The target is a type II toxin-antitoxin system HicB family antitoxin from Salinicoccus, and the binder is an antibody Fv with one heavy-chain and one light-chain variable domain.

Target sequence: MRTVDDQMNLNYEVIVAEERDFDGTVYYVAFHEELFGIEGVGDTKEEAIQDLKQSKEIWFRNMIENDDYVPLPKNFER

Starting design, each chain numbered sequentially from its own first residue: VH: EVQLVESGGGLVQPGGSLRLSCAASGFSLSNANMHWVRQAPGKGLEWVASIKSDGRTKYYADSVKGRFTISADTSKNTAYLQMNSLRAEDTAVYYCARASHRPYQPIDYWGQGTLVTVSS VL: DIQMTQSPSSLSASVGDRVTITCRASQSIGLLLAWYQQKPGKAPKLLIYSALFLQSGVPSRFSGSRSGTDFTLTISSLQPEDFATYYCQQYGSYPYTFGQGTKVEIK

Predicted structure:
């Protein structure tokens, strides 16, 4: 049985990008290349990663509830 | 503050040409994918063209292929839409729009548009 | 090409009403759907991205959902400033395509 918790525990690589507002204020965007359309945003890398985790849970729940394809991590072993 | 300011619209006869400009501020075109979306009077939104942040990868709606060319000049932070062989059905407000260059990002900022009228 | 079929084309509602607008994709787009609000004479404004997520600065009365290729924008309690035209748009593949729009009018 595939669950949201199962997907949340898979080893997706987190990529964090530094971004700047128009006034030069630095903020961070966190995402996974395999999971398109979702990001986390924060004033620190840690906040962005936590925001991503929340969005990722919602994303997985929707995909699993719709019996939709969920990409595996790039380095996932069979 | 992200801003997109379109210019270059106007009245033109069928078969004519116009060049639209979209001056961007608050971000660099090298970090964005740029789009042109049009809206005929009283009608819905129609995507027209896109240019990726690399300044080279371009996409066009079938209705404008061969007639319109999207381009970007990063030194002026400005995107362009060259419109040739204009037809009456090209009459619309043309919006410049941006998305972050990261994969699968939505259009998140729009300009206020510039009106193109193609009429005899 | 992916066609987006939006319904209804217009609706009348009162302040405080729950409003639901639907959009159907002609083929799978996953969650790569956005909802836009457009007021007369103004540019569209992003409300919902990736079908489910509220854009920063957008009131929480707006929400999005998805079941298969059917997508829904819900306004839980309509406010005077919500009378506008709403568009869905898929951004999973080129050409990008919009729904035909739903005009929400005051009753």
């Amino acid at each position: 049985m595939r669950t949201v918790d199962d997907q949340m525990n898979l080893n997706y690589e987190v990529i964090v990008a530094e971004e700047r507002d128009f006034d030069g204020t630095v903020y961070y965007v966190a995402f996974h290349e395999e999971l398109f359309g979702i990001e986390g945003v924060g004033d620190t890398k840690e906040e962005a990663i936590q925001d991503l985790k929340q969005s990722k849970e919602i994303w997985f729940r929707n995909m699993i509830e719709n019996d939709d394809y969920v990409p595996l991590p790039k380095n996932f072993e069979r | 503050e992200v801003q997109l300011v379109e210019s270059g619209g106007g009245l033109v006869q069928p078969g004519g040409s116009l060049r639209l400009s979209c001056a961007a501020s608050g971000f660099s075109l090298s970090n964005a994918n740029m789009h042109w979306v049009r809206q005929a009077p009283g009608k819905g939104l129609e995507w027209v063209a896109s240019i990726k942040s690399d300044g080279r990868t371009k996409y066009y709606a079938d209705s404008v292929k061969g007639r319109f060319t999207i381009s970007a000049d990063t030194s002026k932070n400005t995107a362009y839409l060259q419109m040739n062989s204009l037809r009456a059905e090209d009459t619309a407000v043309y919006y410049c729009a941006r998305a972050s260059h990261r994969p699968y990002q939505p259009i998140d900022y729009w300009g206020q548009g510039t009106l193109v009228t193609v009429s005899s | 090409d992916i066609q987006m079929t939006q319904s209804p084309s217009s609706l009348s509602a009162s302040v405080g009403d729950r409003v639901t607008i639907t959009c159907r994709a002609s083929q799978s787009i996953g969650l790569l759907l956005a909802w836009y609000q457009q007021k007369p004479g103004k540019a569209p404004k992003l409300l919902i991205y990736s079908a489910l997520f509220l854009q920063s600065g957008v009131p929480s009365r707006f929400s999005g959902s998805r079941s298969g290729t059917d997508f829904t924008l819900t306004i839980s309690s309509l406010q005077p400033e919500d009378f506008a035209t709403y568009y869905c748009q898929q951004y999973g593949s080129y050409p990008y395509t919009f729904g035909q729009g739903t005009k929400v009018e005051i009753k």

Every structure and every binding outcome described here was computed by a structure prediction model; none was measured in the lab.

The first round tried the light-chain substitution F53Y. The model judged it less likely to bind, so the starting design remained the running best. Light-chain F53 sits in CDR-L2, where its ring lay against the target's I38, S55, I58 and W59. The model could not place Y53 with confidence. Tyrosine keeps the ring but adds a polar hydroxyl, which may suit this mostly greasy pocket poorly.

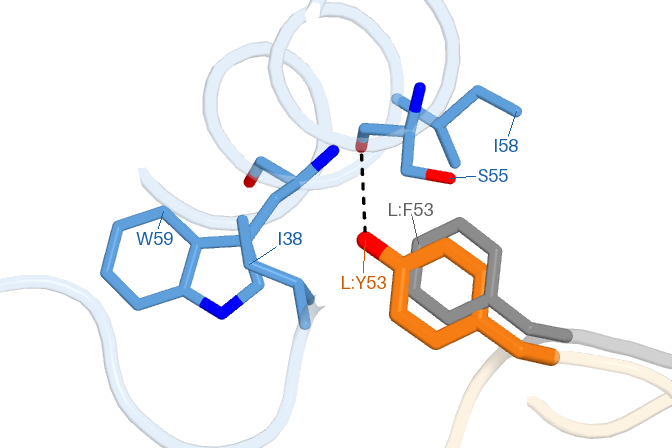
Light-chain F53Y near the target's I38, S55, I58 and W59, with the old side chain in gray, the new one in orange and the target's residues in blue. Each close-up shows one of several predicted models, with close polar atoms joined by dashes; a bond that most other predictions lack is treated as absent in the text.

The next round made the light-chain substitution F53V at the same position. It was a poorer predicted binder than the running best, which stayed unchanged. Phenylalanine's contacts with the target's I38, S55, I58 and W59 were replaced by a valine whose position was uncertain. Valine is hydrophobic but small and not aromatic, so it probably fills less of the space.

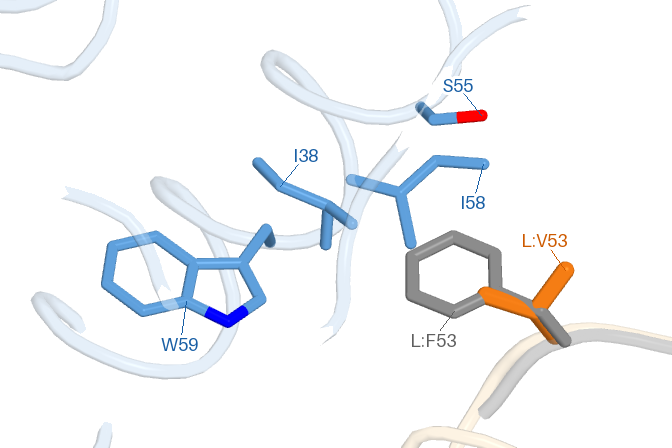
Light-chain F53V beside the target's I38, S55, I58 and W59.

Then came the light-chain substitution Y49T, in the framework just before CDR-L2. It was predicted to be neutral, and the running best was kept. Light-chain Y49 had made only slight contact with the target's G37, and T49 made no lasting contact at all. There was probably little here to lose.

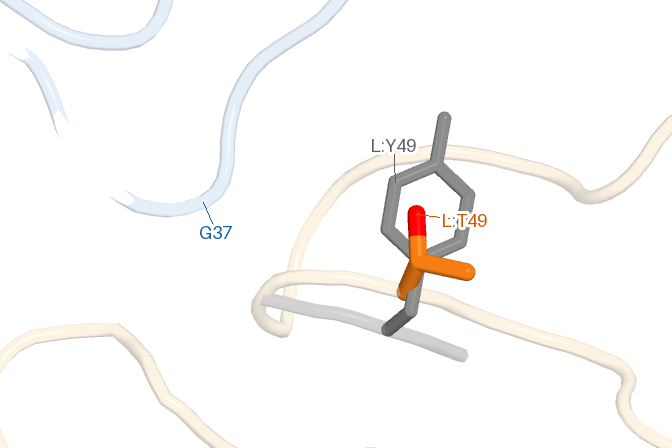
Light-chain Y49T near the target's G37.

The following round turned to CDR-H3 with the heavy-chain substitution R102M. The change was predicted to weaken binding and was not carried forward. Heavy-chain R102 had formed salt bridges with the target's E19 and E39 while resting against V29 and F31. M102 had no reliable predicted position. Methionine is long and flexible but uncharged, so it cannot replace those ionic contacts.

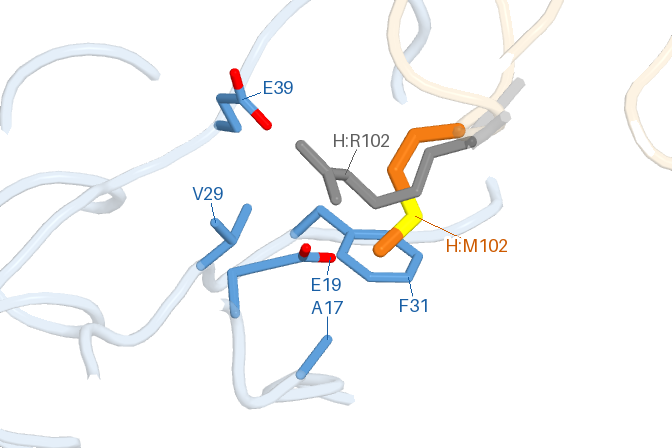
Heavy-chain R102M near the target's A17, E19, V29, F31 and E39.

Light-chain position 53 came up again with F53Q. Its predicted affinity was lower, and the running best still stood. The contacts of F53 with the target's I38, S55, I58 and W59 gave way to a glutamine the model could not settle. A polar amide is likely a poor exchange for an aromatic ring among these largely hydrophobic neighbors.

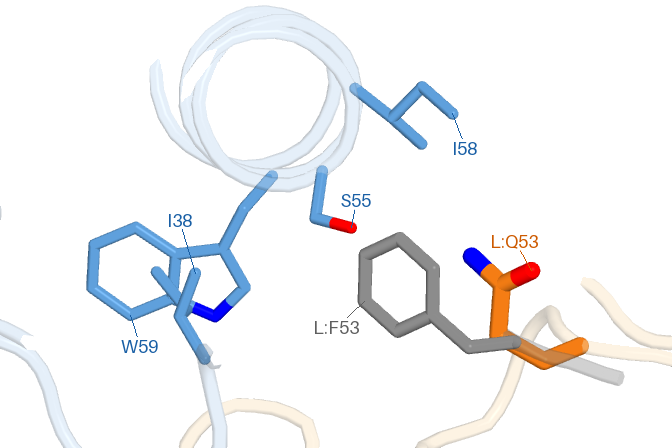
Light-chain F53Q near the target's I38, S55, I58 and W59.

The next round paired heavy-chain G26F, in CDR-H1, with light-chain L32W, in CDR-L1. Together they were predicted to strengthen binding, and the pair became the running best. Heavy-chain F26 now packed against the target's F22, and light-chain W32 against F36 and G37; the residues they replaced had only grazed those spots. Heavy-chain P103 also gained contact with F36, and light-chain L52 with I58, though heavy-chain R102 lost F31 and light-chain F53 lost I38. Larger aromatic surfaces plausibly helped, but the two effects cannot be separated.

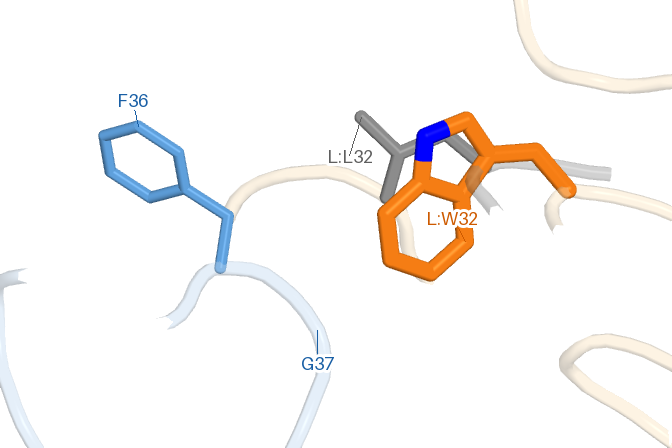
Light-chain L32W near the target's F36 and G37.

Heavy-chain S28N, in CDR-H1, and light-chain F53W were then combined. The pair was less likely to bind, by the model, and was dropped. Heavy-chain N28 merely brushed the target's F22, where S28 had made no steady contact. Light-chain W53 kept S55 and I58 but lost W59. Light-chain L52 also lost its contact with I58, and the backbone hydrogen bond from light-chain R66 to N62 disappeared. Tryptophan's bulk may fit less well here, although the pairing leaves that unproven.

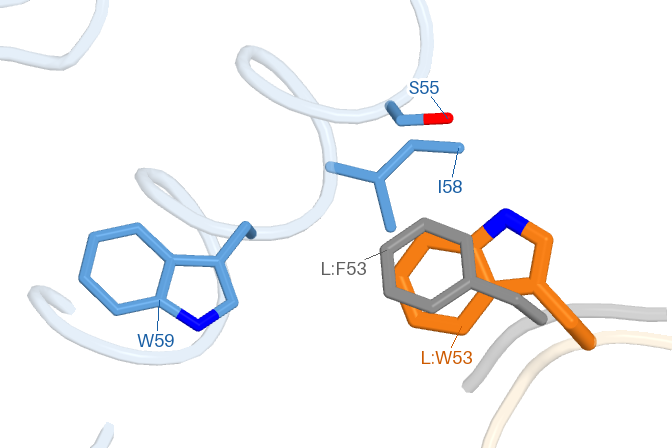
Light-chain F53W near the target's S55, I58 and W59.

Next was the heavy-chain substitution Q105M in CDR-H3. The model saw no real difference from the running best, which stayed in place. Heavy-chain Q105 had a hydrogen bond to the target's E39; M105 instead packed against G37 and E39. One kind of contact replaced another, which may be why the prediction hardly moved.

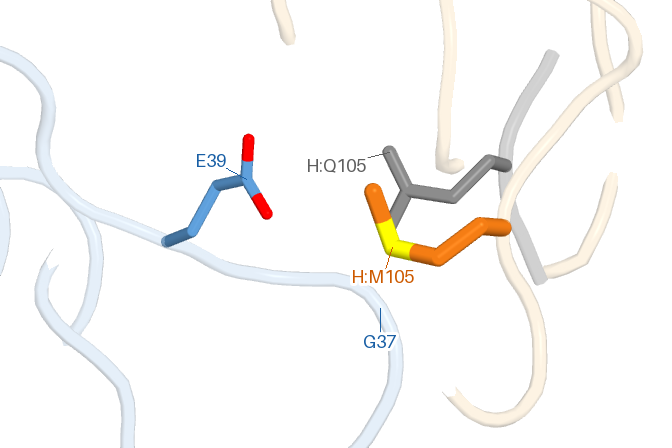
Heavy-chain Q105M near the target's G37 and E39.

Two heavy-chain substitutions followed together: F27D in CDR-H1 and Y104F in CDR-H3. The pair was predicted to be neutral, so neither was carried forward. Heavy-chain F27 had only grazed the target's F22, and D27 made no steady contact. F104 stayed packed on F36, as Y104 had been. Losing the tyrosine's hydroxyl left that aromatic contact in place.

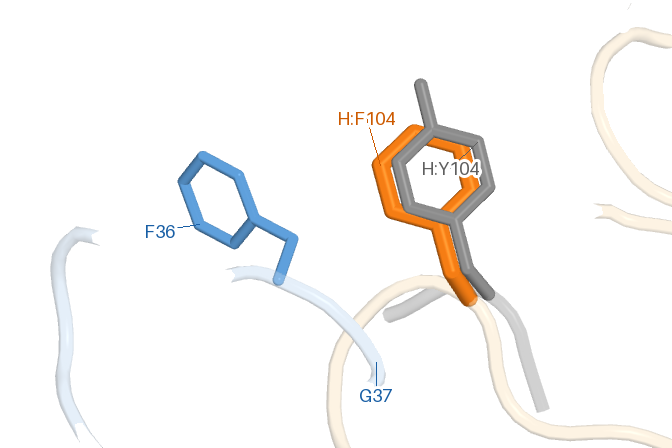
Heavy-chain Y104F near the target's F36 and G37.

Light-chain F53Y was now tested on the improved background. This time it was a far poorer predicted binder, and the running best held. Light-chain F53 had been packed against the target's S55, I58 and W59, while Y53 again lacked a dependable position. The added hydroxyl remains a plausible reason, but the contacts do not explain why the predicted penalty grew.

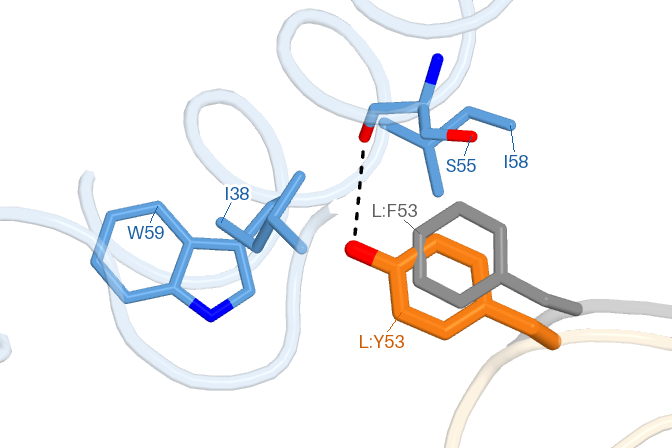
Light-chain F53Y on the newer background, near the target's I38, S55, I58 and W59.

The next round joined two light-chain CDR-L1 substitutions, L31E and W32N. The combination was predicted to be strongly deleterious and was rejected. Light-chain L31 had packed on the target's W59 and M63, and W32 on F36 and G37; neither replacement could be placed confidently. Charged and polar side chains are likely poor substitutes beside these hydrophobic residues, though the round does not show which change cost more.

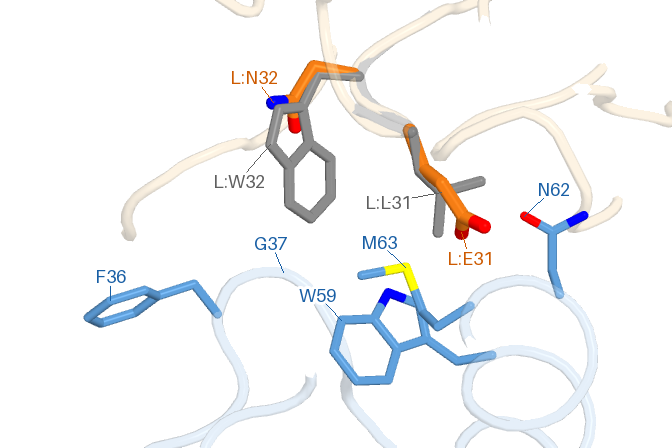
Light-chain L31E and W32N laid onto the earlier design's pose, near the target's F36, G37, W59, N62 and M63.

Heavy-chain P103I, in CDR-H3, was tried next. Predicted affinity was essentially unchanged, and P103 was kept. Both proline and isoleucine packed against the target's F36, and heavy-chain R102 picked up contact with V29. One compact hydrophobic side chain seems to have stood in for another.

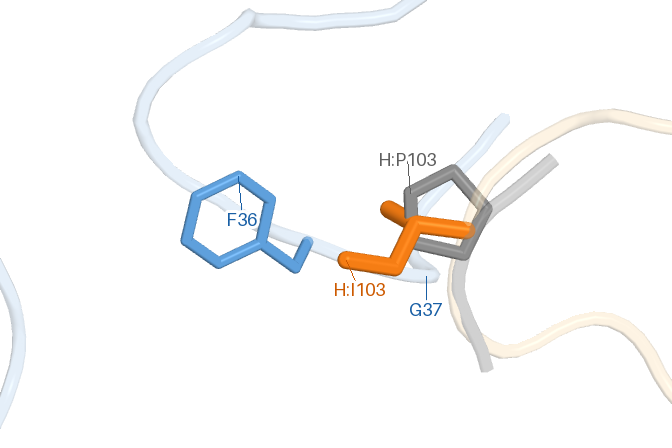
Heavy-chain P103I near the target's F36 and G37.

The same position then received heavy-chain P103D. This too was about as good a predicted binder as the running best, and was not adopted. The contact between P103 and the target's F36 was lost, leaving D103 with only a faint touch on G37. That suggests the proline's contact contributes little to the prediction.

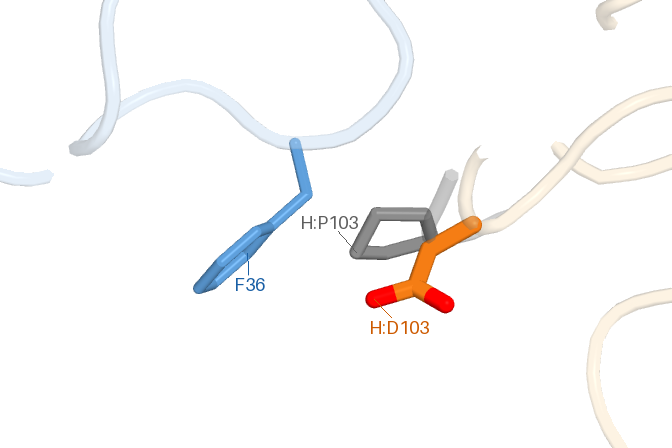
Heavy-chain P103D near the target's F36.

Back in CDR-L1, the light-chain substitution was G30V. It was predicted to be beneficial and became part of the running best. Light-chain G30 had made no steady contact, whereas V30 packed on the target's M63. Light-chain S50 also regained a hydrogen bond to the backbone of G37, and light-chain F53 regained I38. A small hydrophobic side chain in place of none is a plausible source of the gain.

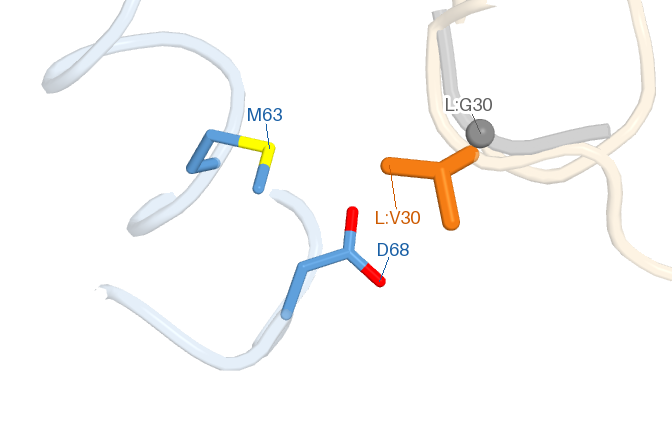
Light-chain G30V near the target's M63 and D68.

Heavy-chain R102E and Y104W, both in CDR-H3, were then made together. The pair was much less likely to bind, by the model, so the running best was unchanged. Heavy-chain R102 had held salt bridges with the target's E19 and E39, and Y104 had packed on F36; neither new residue had a confident position. Glutamate would put negative charge near negative charge, a likely problem, but the part played by W104 is unknown.

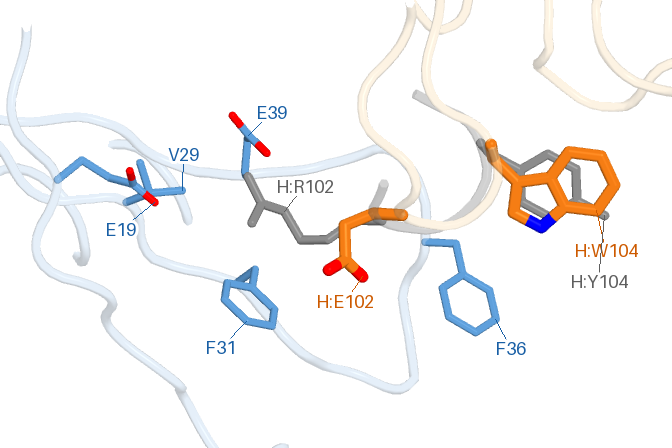
Heavy-chain R102E and Y104W near the target's E19, V29, F31, F36 and E39.

Light-chain F53V returned on the newest background. It was predicted to weaken binding greatly and was turned down. Light-chain F53 had touched the target's I38, S55, I58 and W59, but V53 held no steady contact with any of them. Heavy-chain Q105 gained a hydrogen bond to E39, evidently without making up the loss. Valine's smaller size again offers a reasonable explanation.

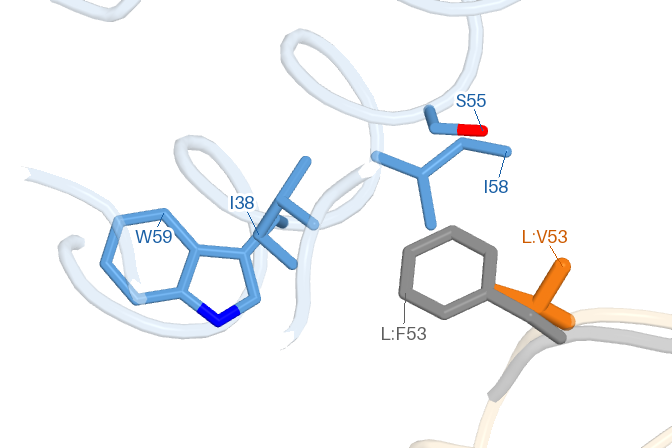
Light-chain F53V on the newest background, near the target's I38, S55, I58 and W59.

Heavy-chain Q105M was also repeated, now with light-chain V30 present. It was a far better predicted binder and became the running best. Here heavy-chain Q105 had only lightly touched the target's G37 and E39, whereas M105 packed on both. Heavy-chain R102 lost its salt bridge with E19. With no steady hydrogen bond to give up this time, methionine's added hydrophobic contact may have counted for more, though the contacts do not fully explain so large a change.

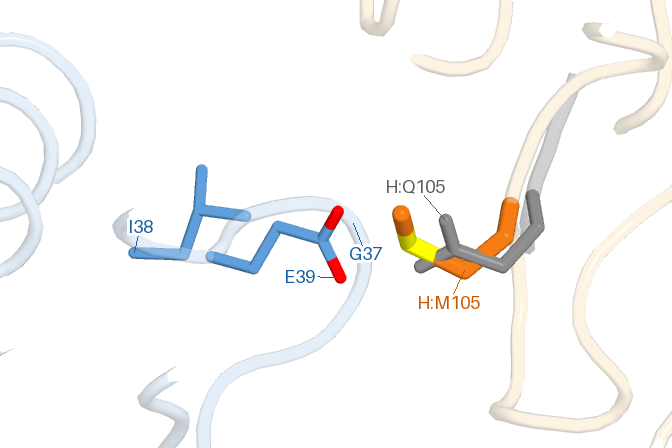
Heavy-chain Q105M near the target's G37, I38 and E39.

That last design was the best overall, and by a wide margin a better predicted binder than the starting antibody. It carries heavy-chain G26F and Q105M with light-chain G30V and L32W. The model was moderately confident in its interface.

Final design: VH: EVQLVESGGGLVQPGGSLRLSCAASFFSLSNANMHWVRQAPGKGLEWVASIKSDGRTKYYADSVKGRFTISADTSKNTAYLQMNSLRAEDTAVYYCARASHRPYMPIDYWGQGTLVTVSS VL: DIQMTQSPSSLSASVGDRVTITCRASQSIVLWLAWYQQKPGKAPKLLIYSALFLQSGVPSRFSGSRSGTDFTLTISSLQPEDFATYYCQQYGSYPYTFGQGTKVEIK

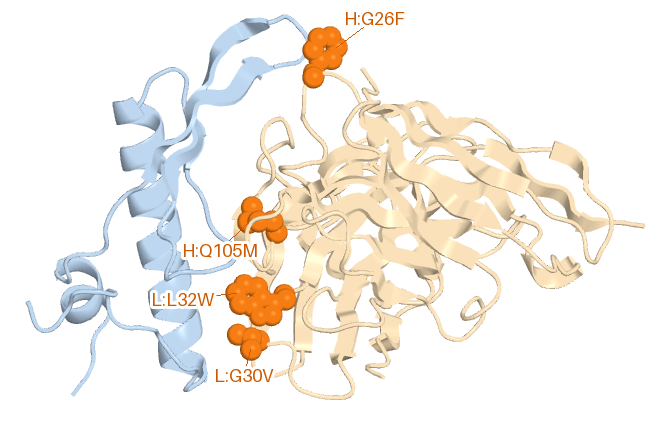
The whole final complex, with the target in pale blue, the binder in pale orange and the side chains that differ from the start as orange spheres.

For this target, the predictions favor phenylalanine at light-chain 53, against the target's I38, S55, I58 and W59. Tyrosine, valine and glutamine were each predicted to be worse, as was tryptophan, though that came with a second change. Around it, light-chain CDR-L1 appears to want hydrophobic side chains: valine at 30 against M63, leucine at 31 against W59, N62 and M63, and tryptophan at 32 against F36 and G37. The case for W32 is shared with heavy-chain F26, which packs on F22, because the two arrived together.

In heavy-chain CDR-H3, arginine at 102 suits the acidic E39. Uncharged methionine was predicted to be worse there, and an acid, tested only alongside Y104W, much worse. Methionine at 105 is favored in the final setting, but it was neutral before V30 was added, so a substitution that does nothing at first can merit a second try. Heavy-chain 103 tolerated both isoleucine and aspartate, and light-chain 49 tolerated threonine, so neither looks like a place to expect much gain.

Light-chain R66, which has a salt bridge with D68 and hydrogen bonds to N62, was never varied; keeping it is the cautious choice. Above all, the predictions advise against shrinking or adding polarity to light-chain F53, and against giving up the positive charge that faces E39.